Design review of a nanobody against a phage Gp138 N-terminal domain-containing protein

The starting design is a 115-residue nanobody (VHH) that sits mainly on loops of its target, a phage protein Gp138 N-terminal domain-containing protein from Lactobacillaceae. All structures and binding changes here are computational predictions rather than observations.

Target sequence, possibly a single domain: MSTNRDNDIKFFREFATQLAISINVAQLGRVVSVSADKKKADIQPMALNQSGSKRGMLLNVAVARHLQQKIRLEGESSYLDQIKKGDVAIVVFLDRSVENWGGGNSDFTLGSLRMHNVNDAVVVGVL

Starting design: QVQLQESGGGLVQPGGSLRLSCAASGSTHRIRNIGWYRQPPGKQREWVATISRTGHALYADSVKGRFAISRDNAKNTVYLQMNDLKPEDTAVYYCNAVVGRDDSWGQGTQVTVSS

Computed backbone of the complex, before any changes:
């Protein structure tokens, strides 16, 4: 009985692990440049493709608000700096189009083929 | 679902100019940006220039002031104007289109700068 249960647990763990590996919703990238207002960044993905070549650069990636400002936690003597060129960014790709999102807090409709700006990715952290 | 076709490569003397074209077809509305990379003989592929669908452009330091990237949205085509070409610009030039987390590559066009 414990052998069968151990095999079932091992299978489920391996399946969950393989599923997690196959869900690629985040990537590491090097910050190549940042807009003056820190709301957008240009990112070079750091993982190479299977042929050993660089992946295509991501332009105009939206930057999470907390990275746009210098932050000091209460009681701390040091600051978390703003996003800057050279940082290693954590980029998350959204599973839905946010083409109609204006960058504010207003509701928006999903997806339009007439969008001029593709906001399908966000820098959510820097390392 | 995005196909890319490069053209405009060739042989040119130092100081000369070429204009490369990258025509995109397929699901072109999903393209985030299009860029140019090059692979010199015996070297790794290196980034040259990239342009977003709104016209935001970046250049590698080695080509700034000599190369200009532009986009014709009506034709789904991106151009790389290469001026003041030098022997070190000799390479196969590849077009790259970024679609979400994935990208597509063209087959490449040879640029040779030689006296």

Numbering is sequential along each chain and follows no antibody scheme. The binder's R32 and N33 (CDR1), Y37 (framework) and D103 (CDR3) hydrogen-bond to the target backbone between G56 and N60. CDR2 gathers around target L59 and reaches H116, while CDR3 extends to target N24 and F93. Each trial mutates the parent, meaning the best design so far, and only an improvement replaces it.

1. Following H29V and N33V, the binder is predicted to bind less tightly. In the parent, H29 rests against target L113, while N33 hydrogen-bonds to the backbone of target M57 and L59. Valine's side chain cannot form such bonds, but the variant has no reliable placement on the target, and neither mutation can be blamed alone.

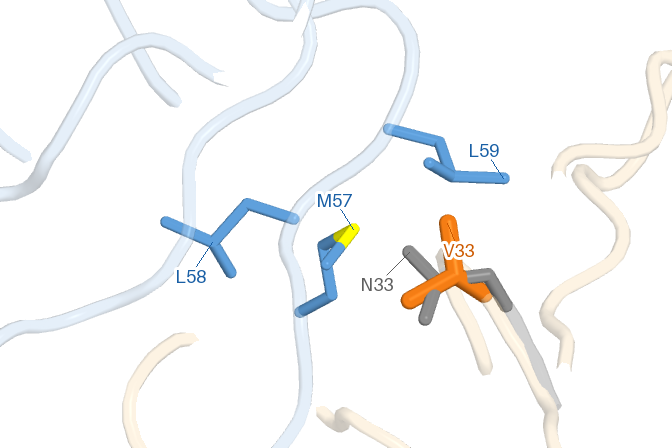
N33V is overlaid on the parent's pose near target M57, L58 and L59, with the old side chain gray, the new one orange and target residues blue. Only one of the repeated predictions is pictured each time, with dashes for its possible hydrogen bonds; the text follows the consensus of the predictions, so the two can differ.

2. As a variant of the parent, N33F is a weaker binder in the prediction. Phenylalanine replaces the small amide that bonds to the backbone of target M57 and L59. The model settles on no clear pose, but a bulky nonpolar ring probably suits those polar groups poorly.

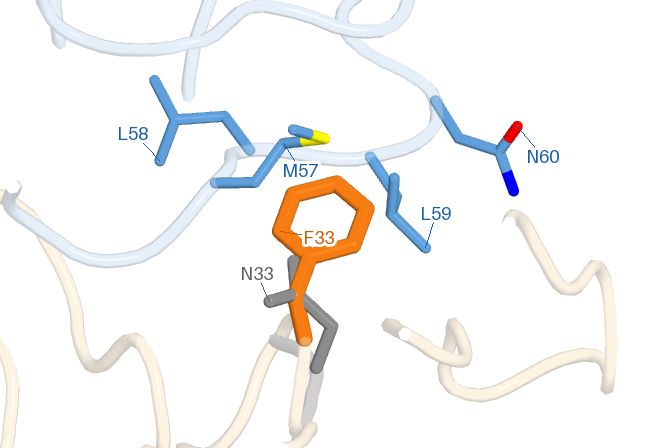
N33F is overlaid on the parent's pose beside target M57 through N60.

3. Together, T28V and R101P weaken predicted affinity. The parent's T28 makes no lasting target contact, whereas R101 bonds to the backbone of target N24 and lies against F93. Proline would remove that reach and constrain CDR3, although the variant's placement is uncertain and T28V may also contribute.

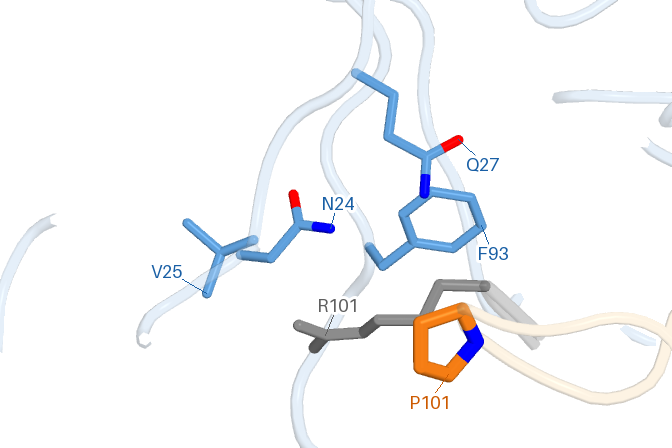
R101P is overlaid on the parent's pose near target N24, V25, Q27 and F93.

4. Against the parent, R32Y with G100S is predicted to give a poorer binder. R32 forms a salt bridge with target D120 and bonds to the backbone of target L59, N60 and V118, while G100 only grazes target L58, F93 and D120. Losing arginine's charge is a plausible cost, but no dependable pose emerges and the mutations' effects are not separated.

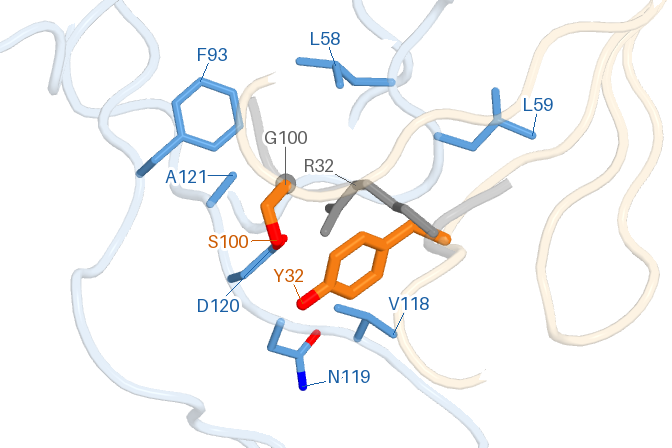
R32Y and G100S are overlaid on the parent's pose near target L58, L59, F93, V118 and D120.

5. With I51L and D103N, the binder is expected to hold the target less tightly. The parent's I51 only brushes target L59, and D103 bonds to the backbone of target G56. A neutral amide might be a poorer partner there, or leucine might disturb CDR2; the new contacts are too uncertain to say.

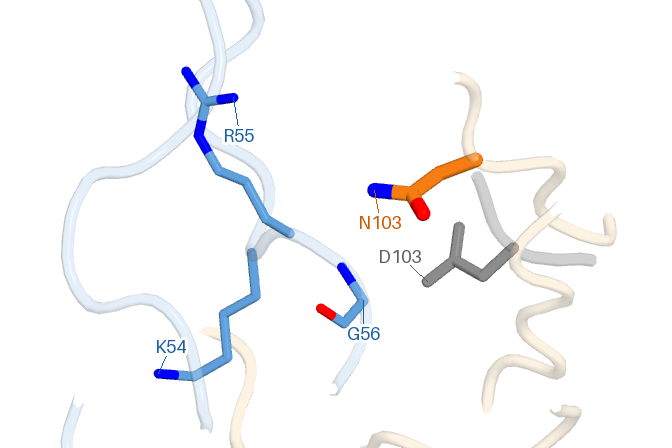
D103N is shown with target K54, R55 and G56.

6. The R53H variant is modelled as a weaker binder than the parent. R53 bonds to the backbone of target M115 and lies along H116 and V118. The shorter histidine may fail to reach this target loop, though the variant cannot be placed with confidence.

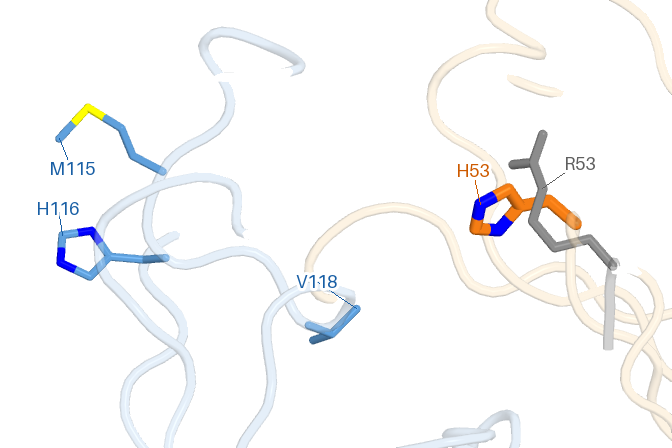
R53H is shown with target M115, H116 and V118.

7. N33Q lowers the computed affinity for the target. Glutamine keeps the amide that N33 offers to the backbone of target M57 and L59 but sets it one carbon farther out, and the resulting pose is unresolved. Taken with N33F, this suggests that the position needs asparagine's length as well as its polarity.

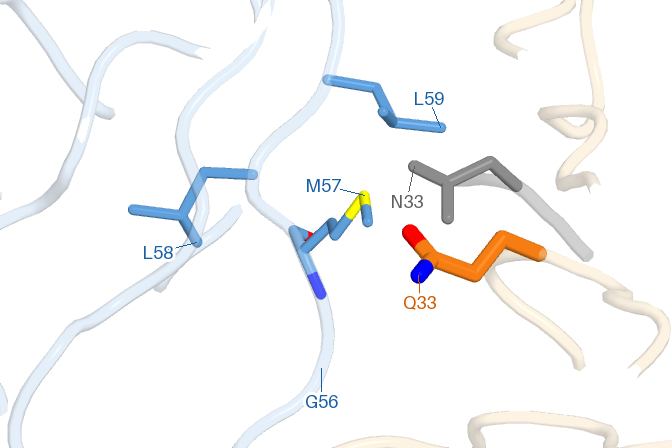
N33Q is shown with target G56 through L59.

8. Compared with the parent, R32I is predicted to leave the nanobody a poorer binder. Isoleucine's side chain can reproduce neither the salt bridge to target D120 nor the bonds to the backbone of target L59, N60 and V118. Its own contacts are undetermined, but hydrophobic bulk appears to be no substitute.

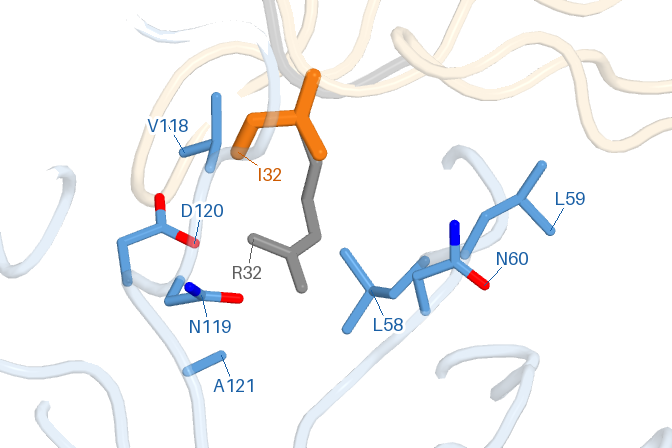
R32I is overlaid on the parent's pose near target L59, N60, V118 and D120.

9. Following T54D, the binder is predicted to bind more tightly. T54 only skims target N60 and H116, whereas D54 hydrogen-bonds to target N60 and N117 and nestles against the latter. A carboxylate is a good acceptor for asparagine's amide hydrogens, which may explain the gain. This variant becomes the parent.

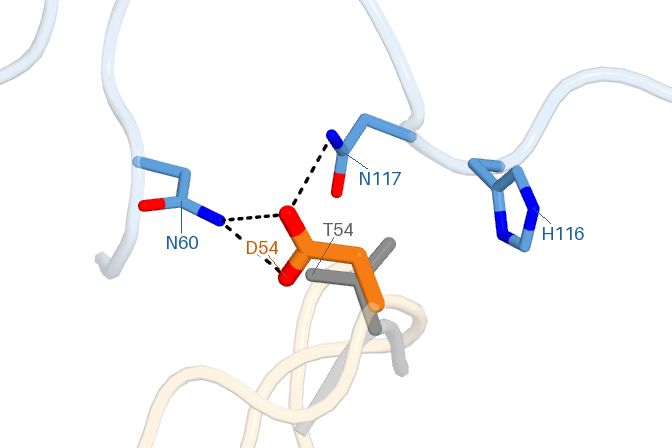
T54D is shown with target N60, H116 and N117.

10. As a variant of the new parent, N33F is a far weaker binder by prediction. It again removes the amide that bonds to the backbone of target M57 and L59, and again yields no trustworthy pose. The binder's D54 apparently cannot make up for that loss.

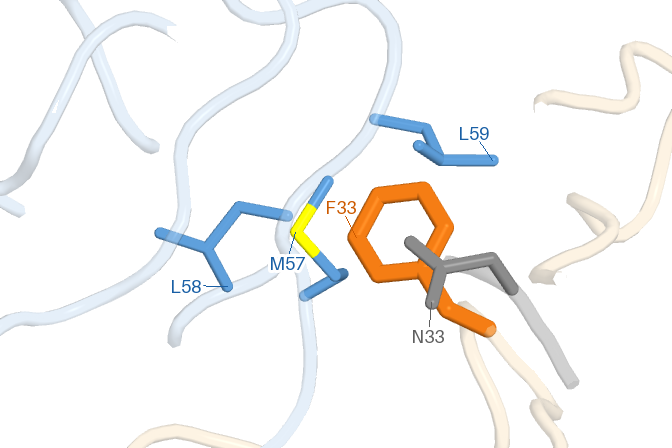
N33F is shown with target M57, L58 and L59.

11. S52A combined with D103E improves predicted affinity. A52 stays against target L59 but gives up the hydrogen bond that S52 makes to target N60 in this parent. E103 keeps aspartate's bond to the backbone of target G56. These contacts do not explain the gain, and neither mutation can take sole credit. Both are carried forward.

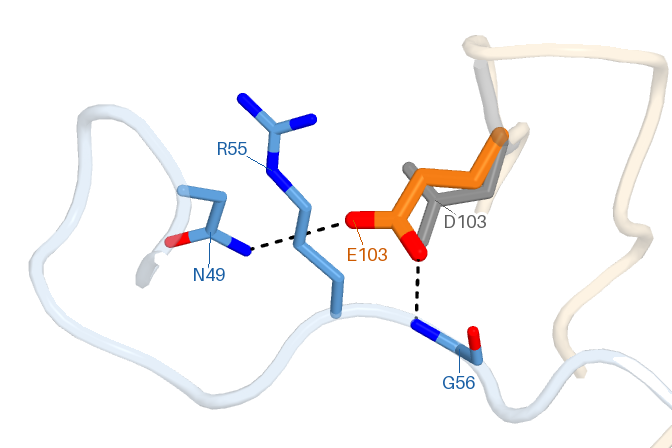
D103E is shown with target N49, R55 and G56.

12. Against this parent, D54Y is predicted to make a much poorer binder. The parent's D54 hydrogen-bonds to target N60, while the tyrosine variant finds no convincing placement. Since aspartate also outperforms threonine, the site seems to favor a compact, negatively charged acceptor.

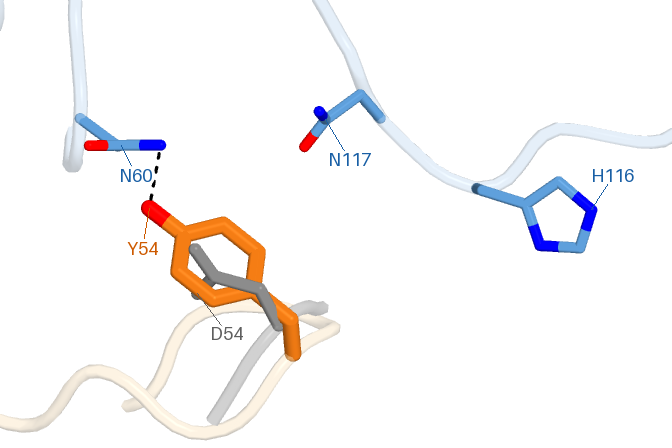
D54Y is shown with target N60, H116 and N117.

13. After R32G, the binder is expected to bind far less tightly. The parent's R32 lies against target L58 and V118, besides making its backbone bonds and pairing with target D120. Glycine removes the whole side chain and no clear pose remains, consistent with arginine acting as an anchor.

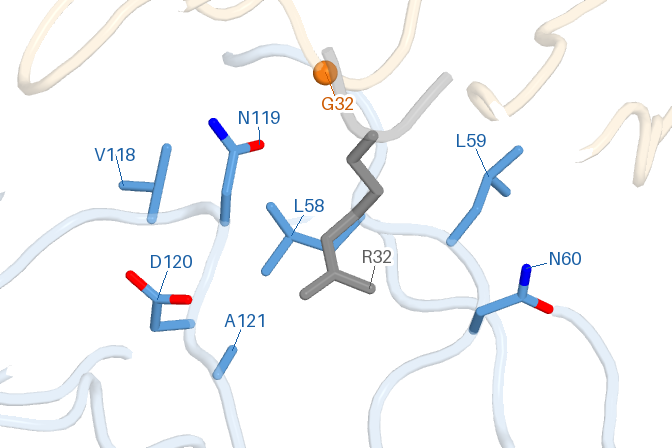
R32G is shown with target L58 through N60 and V118 through A121.

14. The A52M variant is computed to be a much weaker binder than the parent. A52 sits against target L59, and methionine's contacts cannot be assigned reliably. Serine and alanine are both accommodated here, so crowding by the longer side chain is a likely cause.

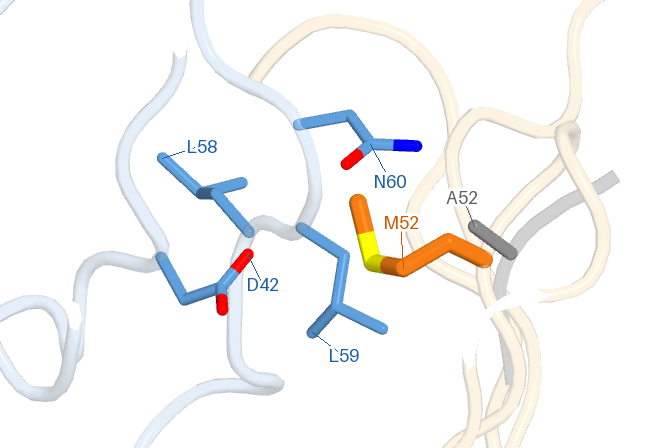
A52M is overlaid on the parent's pose near target D42, L58, L59 and N60.

15. G100L weakens the modelled affinity. In the parent, the backbone of G100 hydrogen-bonds to target D120. L100 presses against target F93 and D120 but loses that bond. Glycine may let CDR3 approach the carboxylate in a way that matters more than added nonpolar contact.

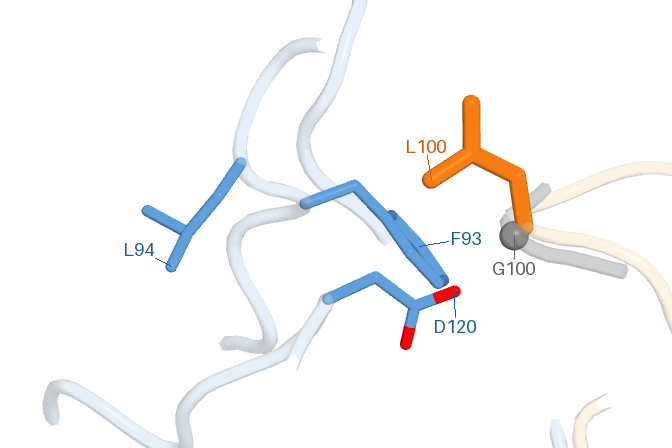
G100L is shown with target F93, L94 and D120.

16. Relative to the parent, R32N is predicted to give a poorer binder. N32 touches target L59 and still bonds to its backbone, but loses arginine's links to target L58, N60, V118 and D120. Binder R30 picks up a salt bridge to D120. Meanwhile, binder N33 loses its bond to target L59, G100 its bond to target D120, and R101 its close contact with target N24. Arginine therefore seems to help seat other parts of the interface too.

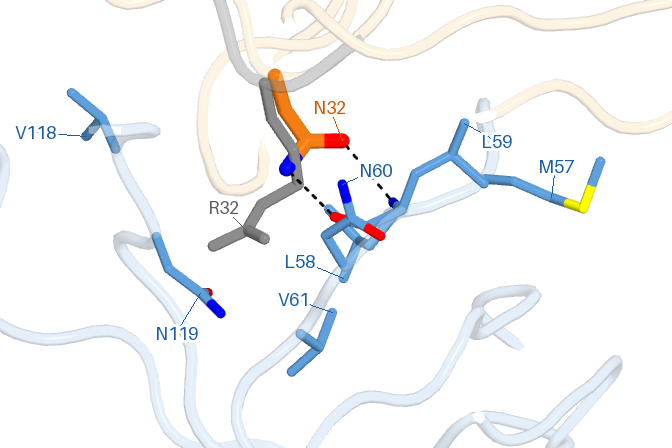
R32N is shown with target M57 through V61, V118 and N119.

17. Following T50P, the binder is predicted to bind more tightly. P50 rests against target L59 as threonine does, and binder Y37 gains contact with target G56. Proline's rigid, nonpolar ring may suit the leucine better or subtly adjust how the framework sits. The mutation joins the parent.

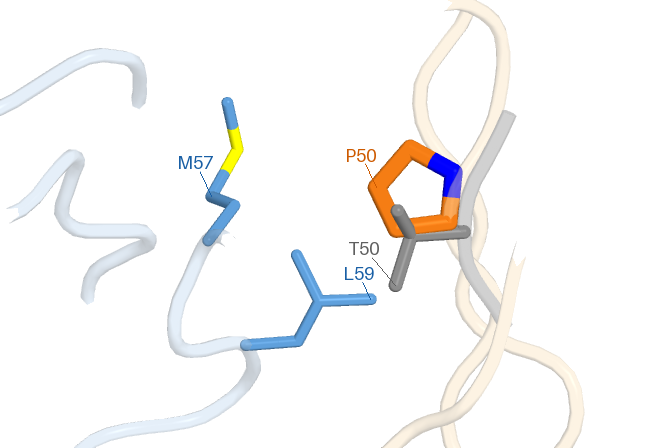
T50P is shown with target M57 and L59.

18. As a variant of that parent, I34T is predicted to be about as effective a binder. Neither side chain keeps up contact with the target, which may be why the change in polarity matters little. The parent retains I34.

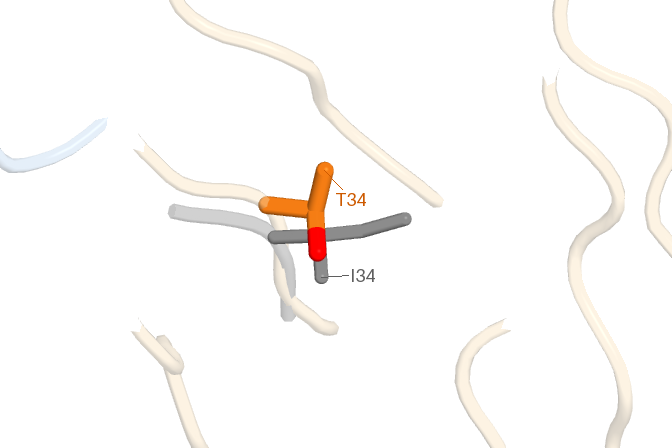
I34T is shown with no target residue near enough to draw.

The best design overall comes from trial 17 and carries T50P, S52A, T54D and D103E. It is predicted to bind far better than the starting design, with moderate confidence in the modelled interface.

Final design: QVQLQESGGGLVQPGGSLRLSCAASGSTHRIRNIGWYRQPPGKQREWVAPIARDGHALYADSVKGRFAISRDNAKNTVYLQMNDLKPEDTAVYYCNAVVGRDESWGQGTQVTVSS

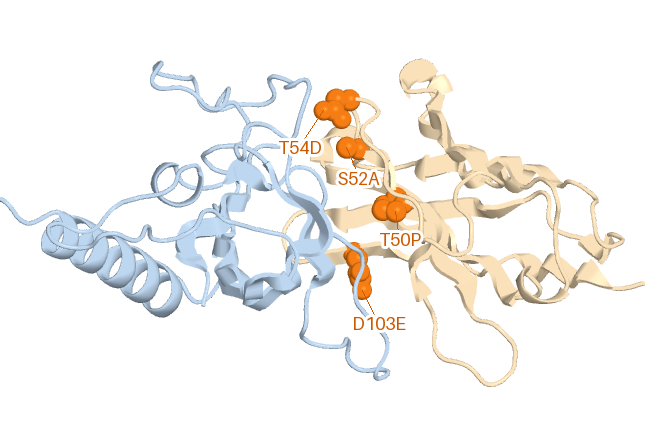
The final complex is shown with the target pale blue, the binder pale orange and the side chains that differ from the start as orange spheres.

The predictions favor a binder that satisfies the exposed backbone from target G56 to N60 and surrounds target L59. In CDR1, that means a long, positive arginine at 32 to link the target's backbone and D120, and a short asparagine amide at 33. In CDR2, they favor proline at 50 and a small residue at 52 against target L59, with aspartate at 54 facing target N60.

In CDR3, the favored design keeps glycine at 100, arginine at 101 and an acidic residue at 103, though the evidence for the last two comes only from paired mutations. Binder Y37 and W47 meet target M57, and binder H56 and L58 meet target D42 and L59, but these positions are untested. The predictions argue against replacing the binder's R32 or N33, shortening R53 to histidine, or putting bulky side chains at 52, 54 or 100.